User: How does this minibinder sit on its target, a DUF4031 domain-containing protein?

Target: MTVYVDDMRARFGRMTMCHMIADSDDELHAMADLIGVKRKWHQAPPAHDSHYDIALSKRAKAVAAGAVEITLRQCAAMSAYRRMTQLPLPKPHMAELMFANFIKARNELGRG

Starting design: MSKNKNKTKEELEEDEELDRLMEKLRKAMSKGVKIVRKQGLSKAEAKEKLFELVKEAMADEGENLDDYYRIKVNQALA

Co-folded model of the target and the binder:
């Protein structure tokens, strides 16, 4: 299982939007096709920023098809790790741990 | 080839509204990014200017969308 949907829940028109990311673009696009989200709304080529913004109705379909629910914080940490390292997405919990350690290290460096 | 034949009327209307809004936002963001990048602003100033440009371009699309615009602006100028 390699597609993730977060809980951003930002208003946009009558819709409420969240993020969808995946371990690979193939899996991301396959889920988008399955839930009826157009390919043209794919955000952020290259692959490390790859995602869709999807409405809650589509989020529900993604979860029914096996997408893993994550928090906005987890989504951001996973995406940041991939952006900074050029490596695949880490597990959501590991991403939070790695991000927390990164912030801690940066604060210590900025003080010193 | 018959796709999406299991969509309700409500789903089709939602998809159409989202397509229209997303296209309008994409155009507003593209234009706004080009403008602010030419102005030599700090990152914080560029984000505020882009947010205002997007909000102005989207003004007729309703209220309480500022959070989404902020998220997209922060992503575009990260």
């Amino acid at each position: 299982m390699t597609v993730y949907v977060d809980d951003m829940r930002a208003r946009f028109g009558r819709m409420t939007m969240c993020h969808m990311i995946a371990d690979s673009d193939d899996e991301l696009h396959a889920m988008a096709d399955l839930i009826g989200v157009k390919r043209k709304w794919h955000q952020a080529p290259p692959a490390h920023d790859s995602h869709y913004d999807i409405a809650l109705s589509k989020r529900a379909k993604a979860v029914a098809a096996g997408a893993v629910e994550i928090t906005l914080r987890q989504c951001a940490a996973m995406s940041a790790y991939r952006r900074m390292t050029q490596l695949p997405l880490p597990k959501p919990h590991m991403a939070e741990l790695m991000f927390a350690n990164f912030i801690k290290a940066r604060n210590e460096l900025g003080r010193g | 080839m018959s796709k999406n034949k299991n969509k309700t009327k409500e789903e089709l209307e939602e998809d159409e509204e989202l397509d229209r809004l997303m296209e309008k936002l994409r155009k507003a963001m593209s234009k706004g990014v080009k403008i602010v990048r030419k102005q030599g602003l700090s990152k914080a100033e560029a984000k505020e200017k882009l947010f205002e440009l997007v909000k102005e371009a989207m003004a007729d699309e309703g209220e309480n969308l500022d959070d989404y615009y902020r998220i997209k602006v922060n992503q575009a100028l990260a």

Reply: The binder's Leu18, Leu21, Met22, Leu25, Tyr68 and Tyr69 surround target Phe12. Acidic residues on its first helix meet target lysines, while Lys72 on its third pairs with target Asp53. All structures and outcomes here are computed, not measured. Residues are the binder's unless assigned to the target.

User: Up, down or flat: how does binding move with methionine in place of Leu21 and threonine in place of Lys72?

Reply: Far down, in the prediction. Met21 still lies against target Phe12, but short, neutral Thr72 loses the salt bridge to target Asp53, and Gln75 loses its hydrogen bond to target His19.

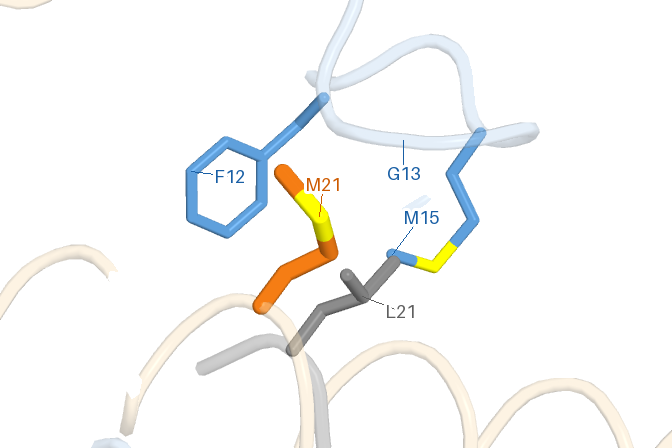
Methionine in place of Leu21 near target Phe12 and Gly13, with the old side chain gray, the new orange and target residues blue. Throughout, dashed lines are the polar contacts of just the one model drawn; only those that persist from model to model count as bonds in the text.

User: Does asparagine in place of Glu14, with methionine in place of Leu21, strengthen or weaken the complex?

Reply: Neither, as modelled, so the starting design stays. Asn14 trades a hydrogen bond to target Ser57 for one to target Arg14. Met21 is tolerated here, which suggests Thr72 caused the previous drop.

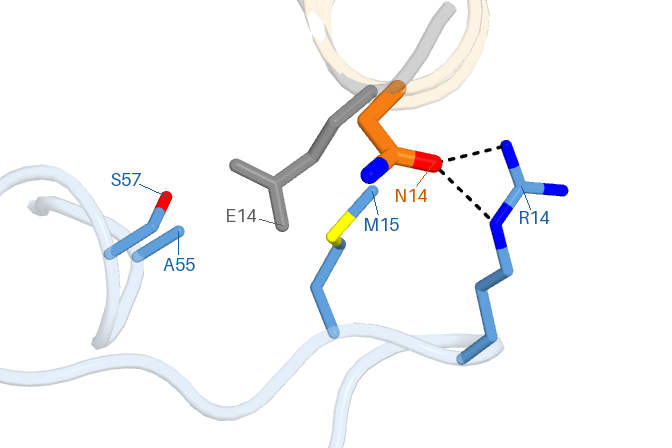
Asparagine in place of Glu14, near target Arg14, Met15 and Ser57.

User: What happens with glutamine in place of Glu11 and valine in place of Asn64?

Reply: Predicted binding deteriorates sharply. Neutral Gln11 gives up the salt bridge to target Lys61. Val64 reaches target Phe12, but Leu65 loses its own contact there.

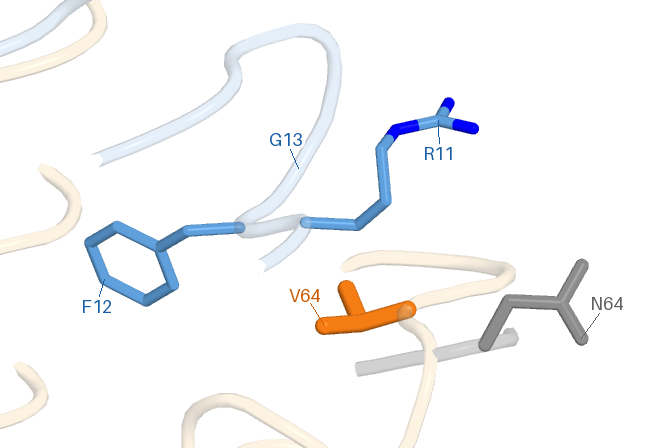
Valine in place of Asn64, near target Arg11, Phe12 and Gly13.

User: Should tyrosine in place of Lys3 and phenylalanine in place of Met22 make binding worse?

Reply: No, it is predicted to improve, and both carry forward in the best design so far. Position 3 makes no lasting contact either way. Phe22 keeps methionine's contacts with target Phe12 and Trp41 and adds target Met17 and Asp53, while Asp19 gains a salt bridge to target Lys40. The ring may fill this largely hydrophobic patch better, though neither substitution is tested alone.

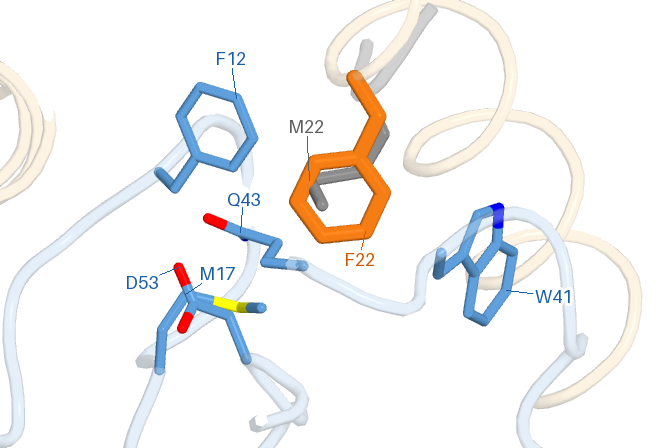
Phenylalanine in place of Met22, among target Phe12, Met17, Trp41 and Asp53.

User: Does leucine in place of Ile71, with histidine in place of Lys72, enhance binding?

Reply: No, modelled binding falls steeply. Leu71 only grazes target Met8, where isoleucine nestled. His72, shorter and mostly uncharged, loses lysine's salt bridge to target Asp53 and hydrogen bonds to target Gln43 and His51.

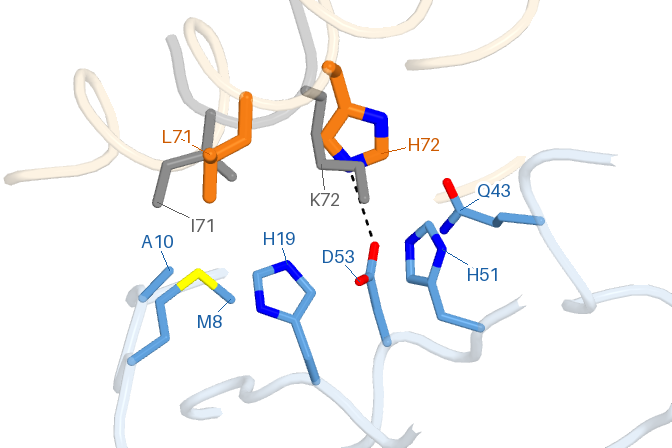
Leucine in place of Ile71 and histidine in place of Lys72, near target Met8, Gln43 and Asp53.

User: Up, down or flat for asparagine in place of both Asp15 and Asp19?

Reply: Far down, with no reliable predicted pose. Asp15 paired with target Lys58, and Asp19 with target Lys38 and Lys40. Asparagine keeps their shape without their charge, so electrostatic attraction likely matters here.

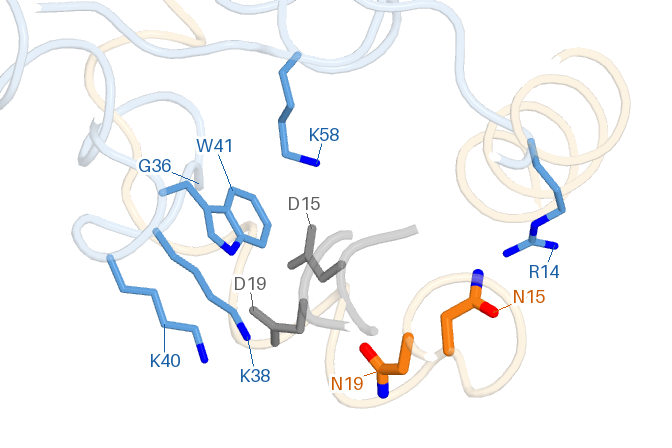
Asparagine in place of Asp15 and Asp19, laid onto the earlier pose near target Lys38, Lys40 and Lys58.

User: Does arginine in place of Glu11, with glutamate in place of Lys72, strengthen or weaken the complex?

Reply: It weakens the modelled complex greatly. Two salt bridges become like-charge encounters, presumably repulsive: Arg11 with target Lys61, and Glu72 with target Asp53.

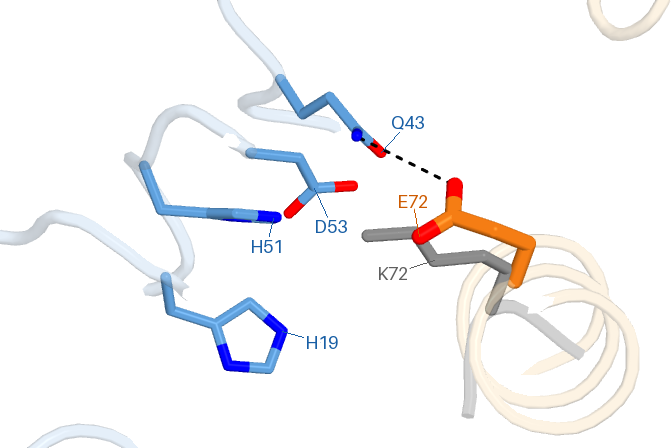
Glutamate in place of Lys72, near target Gln43, His51 and Asp53.

User: What happens with alanine in place of both Glu14 and Leu21?

Reply: Predicted binding deteriorates badly, and the binder's placement becomes uncertain. Glu14 met target Met15 and Ser57, and Leu21 covered target Phe12. Since asparagine and methionine are tolerated at these positions, alanine may be too small at one or both.

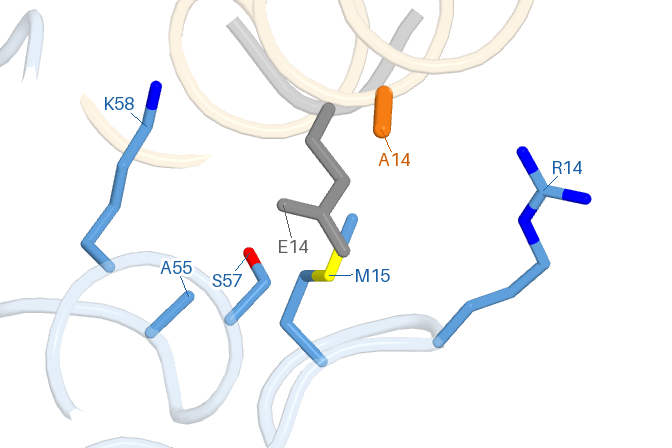
Alanine in place of Glu14, near target Met15 and Ser57.

User: Should isoleucine in place of both Glu17 and Met58 bind worse than the best design so far?

Reply: Yes, much worse, by prediction. Ile17 keeps glutamate's contact with target Met15, while Ile58 loses a faint touch on target Phe12. Leu25 also leaves that ring, but these shifts do not clearly explain so large a drop.

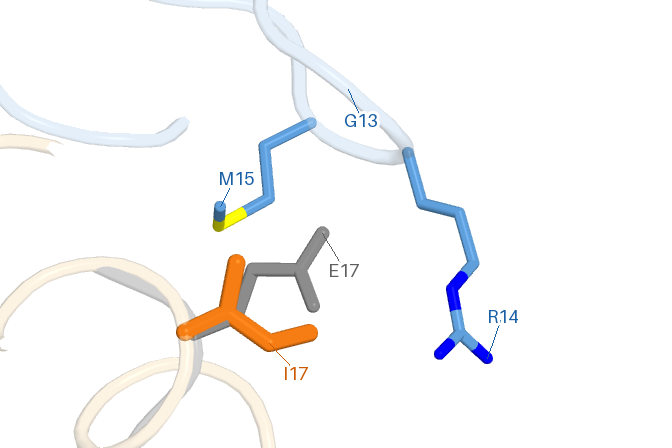
Isoleucine in place of Glu17, near target Arg14 and Met15.

User: Does tryptophan in place of both Glu13 and Asp19 enhance binding?

Reply: No, predicted binding drops heavily, and no dependable pose emerges. Glu13 only brushed target Arg14, whereas Asp19 held target Lys38, Lys40 and Trp41. A bulky neutral ring cannot replace its salt bridges, which may be the greater loss.

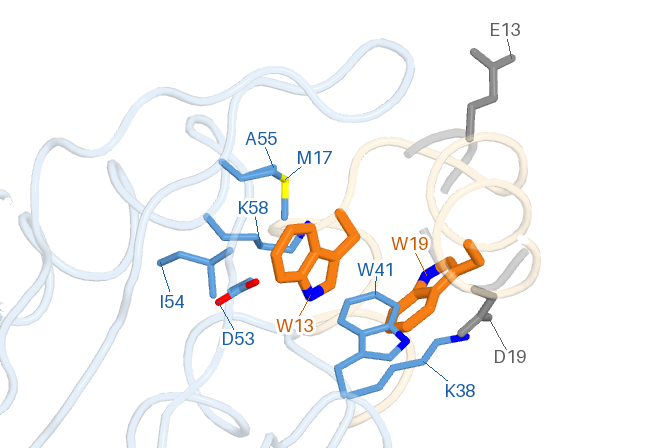
Tryptophan in place of Glu13 and Asp19, laid onto the earlier pose near target Lys38, Trp41 and Lys58.

User: Up, down or flat for glutamine in place of Glu11 and tyrosine in place of Phe22?

Reply: Down, as computed. Gln11 again forfeits the salt bridge to target Lys61. Tyr22 gains a hydrogen bond to the backbone of target Asp53 but loses contact with target Met17. Either change could be responsible.

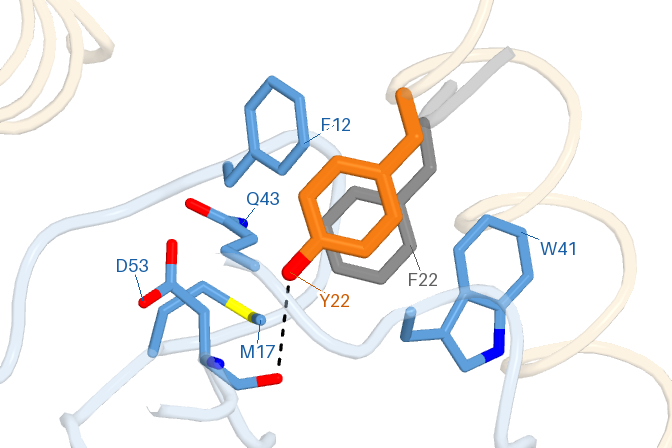
Tyrosine in place of Phe22, among target Phe12, Met17, Trp41 and Asp53.

User: Does asparagine in place of Asp19, with proline in place of Leu65, strengthen or weaken the complex?

Reply: It is predicted to weaken it. Asn19 keeps the hydrogen bond to target Trp41 but neither salt bridge, and Pro65 retains target Arg11 while losing target Phe12. The milder drop than with two asparagines hints that Asp15 contributes too.

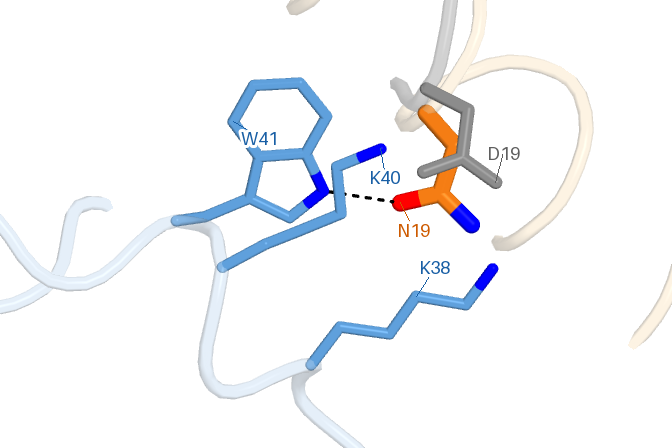
Asparagine in place of Asp19, near target Lys38, Lys40 and Trp41.

User: What happens with threonine in place of Lys7 and phenylalanine in place of Tyr68?

Reply: Predicted binding stays about level, so neither is adopted. Thr7 lets go of target Gly36. Phe68 loses the hydrogen bond to target Asp53 but still lies against target Met8, Ala10, Phe12 and Met17, suggesting the ring matters more than the hydroxyl.

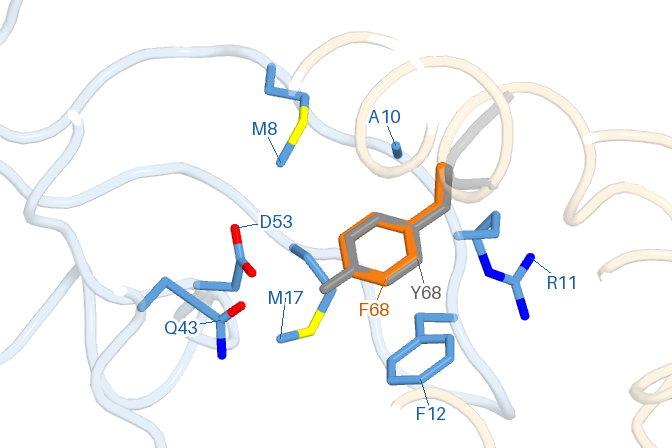
Phenylalanine in place of Tyr68, among target Met8, Ala10, Phe12, Met17 and Asp53.

User: Should alanine in place of Glu13 and isoleucine in place of Leu21 make binding worse?

Reply: Yes, the prediction is worse. Ala13 loses only a glancing contact with target Arg14. Ile21 still meets target Phe12, but Leu25 no longer does. Perhaps branching near the backbone fits this cluster less well than leucine or methionine.

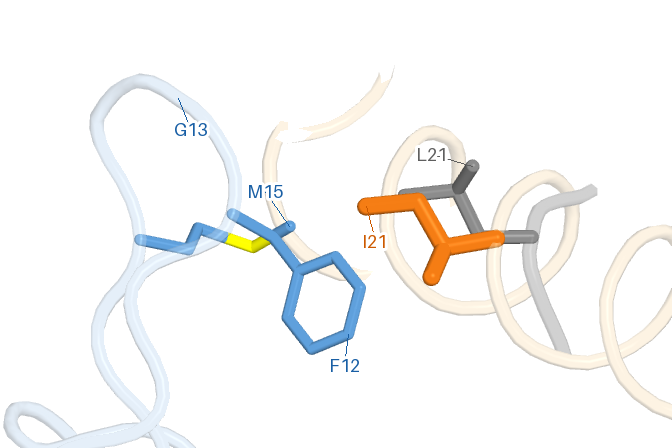
Isoleucine in place of Leu21, near target Phe12, Gly13 and Met15.

User: Does arginine in place of Asp19, with tyrosine in place of Asn64, enhance binding?

Reply: No, computed binding is far weaker. Tyr64 adds contacts with target Phe12 and Gly13. Arg19 still touches target Trp41 but loses both salt bridges, and its positive charge probably suits the target's lysines poorly.

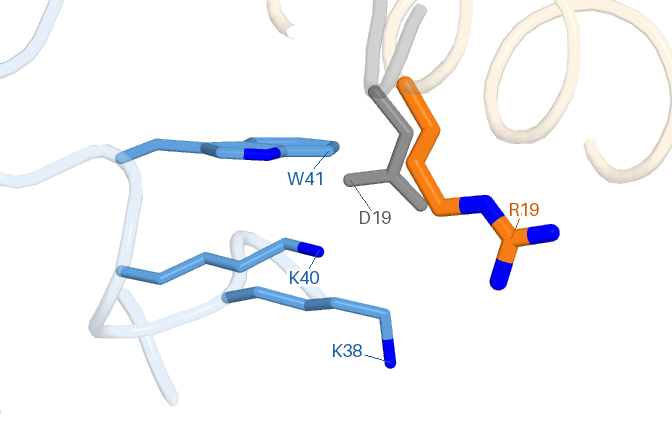
Arginine in place of Asp19, near target Lys38, Lys40 and Trp41.

User: Up, down or flat for aspartate in place of Glu11 and leucine in place of Phe22?

Reply: Down, in the model. Asp11 preserves the salt bridge to target Lys61. Smaller Leu22 keeps target Phe12 and Trp41 but misses target Met17 and Asp53, so it may underfill the site.

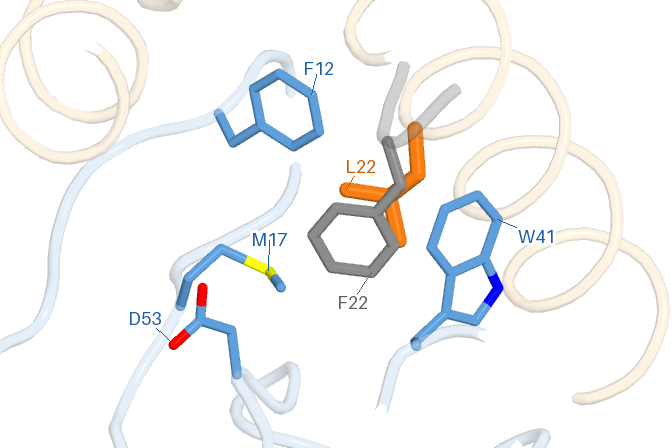
Leucine in place of Phe22, among target Phe12, Met17, Trp41 and Asp53.

User: Does histidine in place of Ile71, with glutamate in place of Gln75, strengthen or weaken the complex?

Reply: It strengthens the predicted complex, and both are kept. His71 holds target Met8 and adds target Ala10. Glu75 preserves the hydrogen bond to target His19, despite sitting near the like charge of target Asp53. Asp66 also takes over from Leu65 against target Arg11 and Phe12. The gain cannot be assigned to either substitution alone.

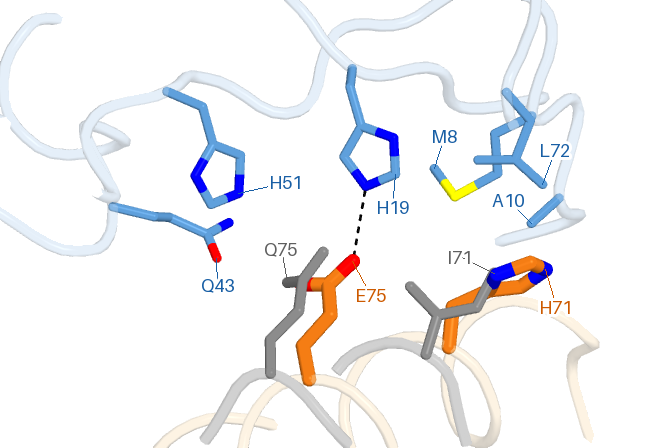
Histidine in place of Ile71 and glutamate in place of Gln75, near target Met8, Ala10 and His19.

User: Which design is best overall?

Reply: That variant, which carries Tyr3, Phe22, His71 and Glu75. It has a confidently modelled interface and is predicted to bind better than the start.

Final design: MSYNKNKTKEELEEDEELDRLFEKLRKAMSKGVKIVRKQGLSKAEAKEKLFELVKEAMADEGENLDDYYRHKVNEALA

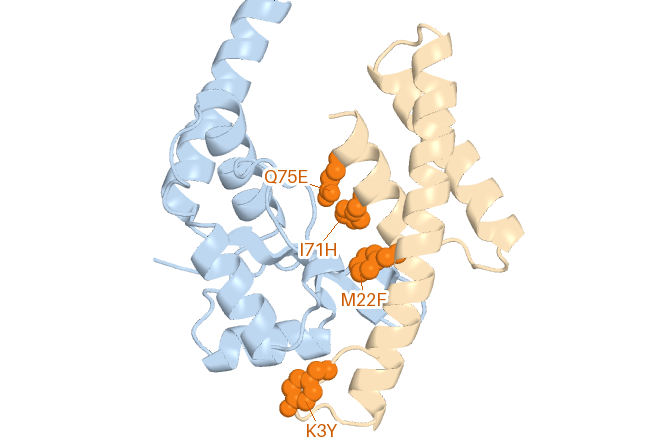
The final complex, with the target pale blue, the binder pale orange and side chains differing from the start as orange spheres.

User: What does this target want from a binder?

Reply: The predictions favor a hydrophobic cluster around target Phe12: leucines at 18 and 25, leucine or methionine at 21, phenylalanine at 22, and aromatic rings at 68 and 69. Around it, they favor acids at 11, 15 and 19 toward the target's lysines, a polar residue at 14, lysine at 72 for target Asp53, and His71 together with Glu75.

Though every variant pairs two substitutions, the pattern argues against neutralizing or reversing the charges at 11, 15, 19 and 72, against alanine or isoleucine at 21, and against leucine or tyrosine at 22.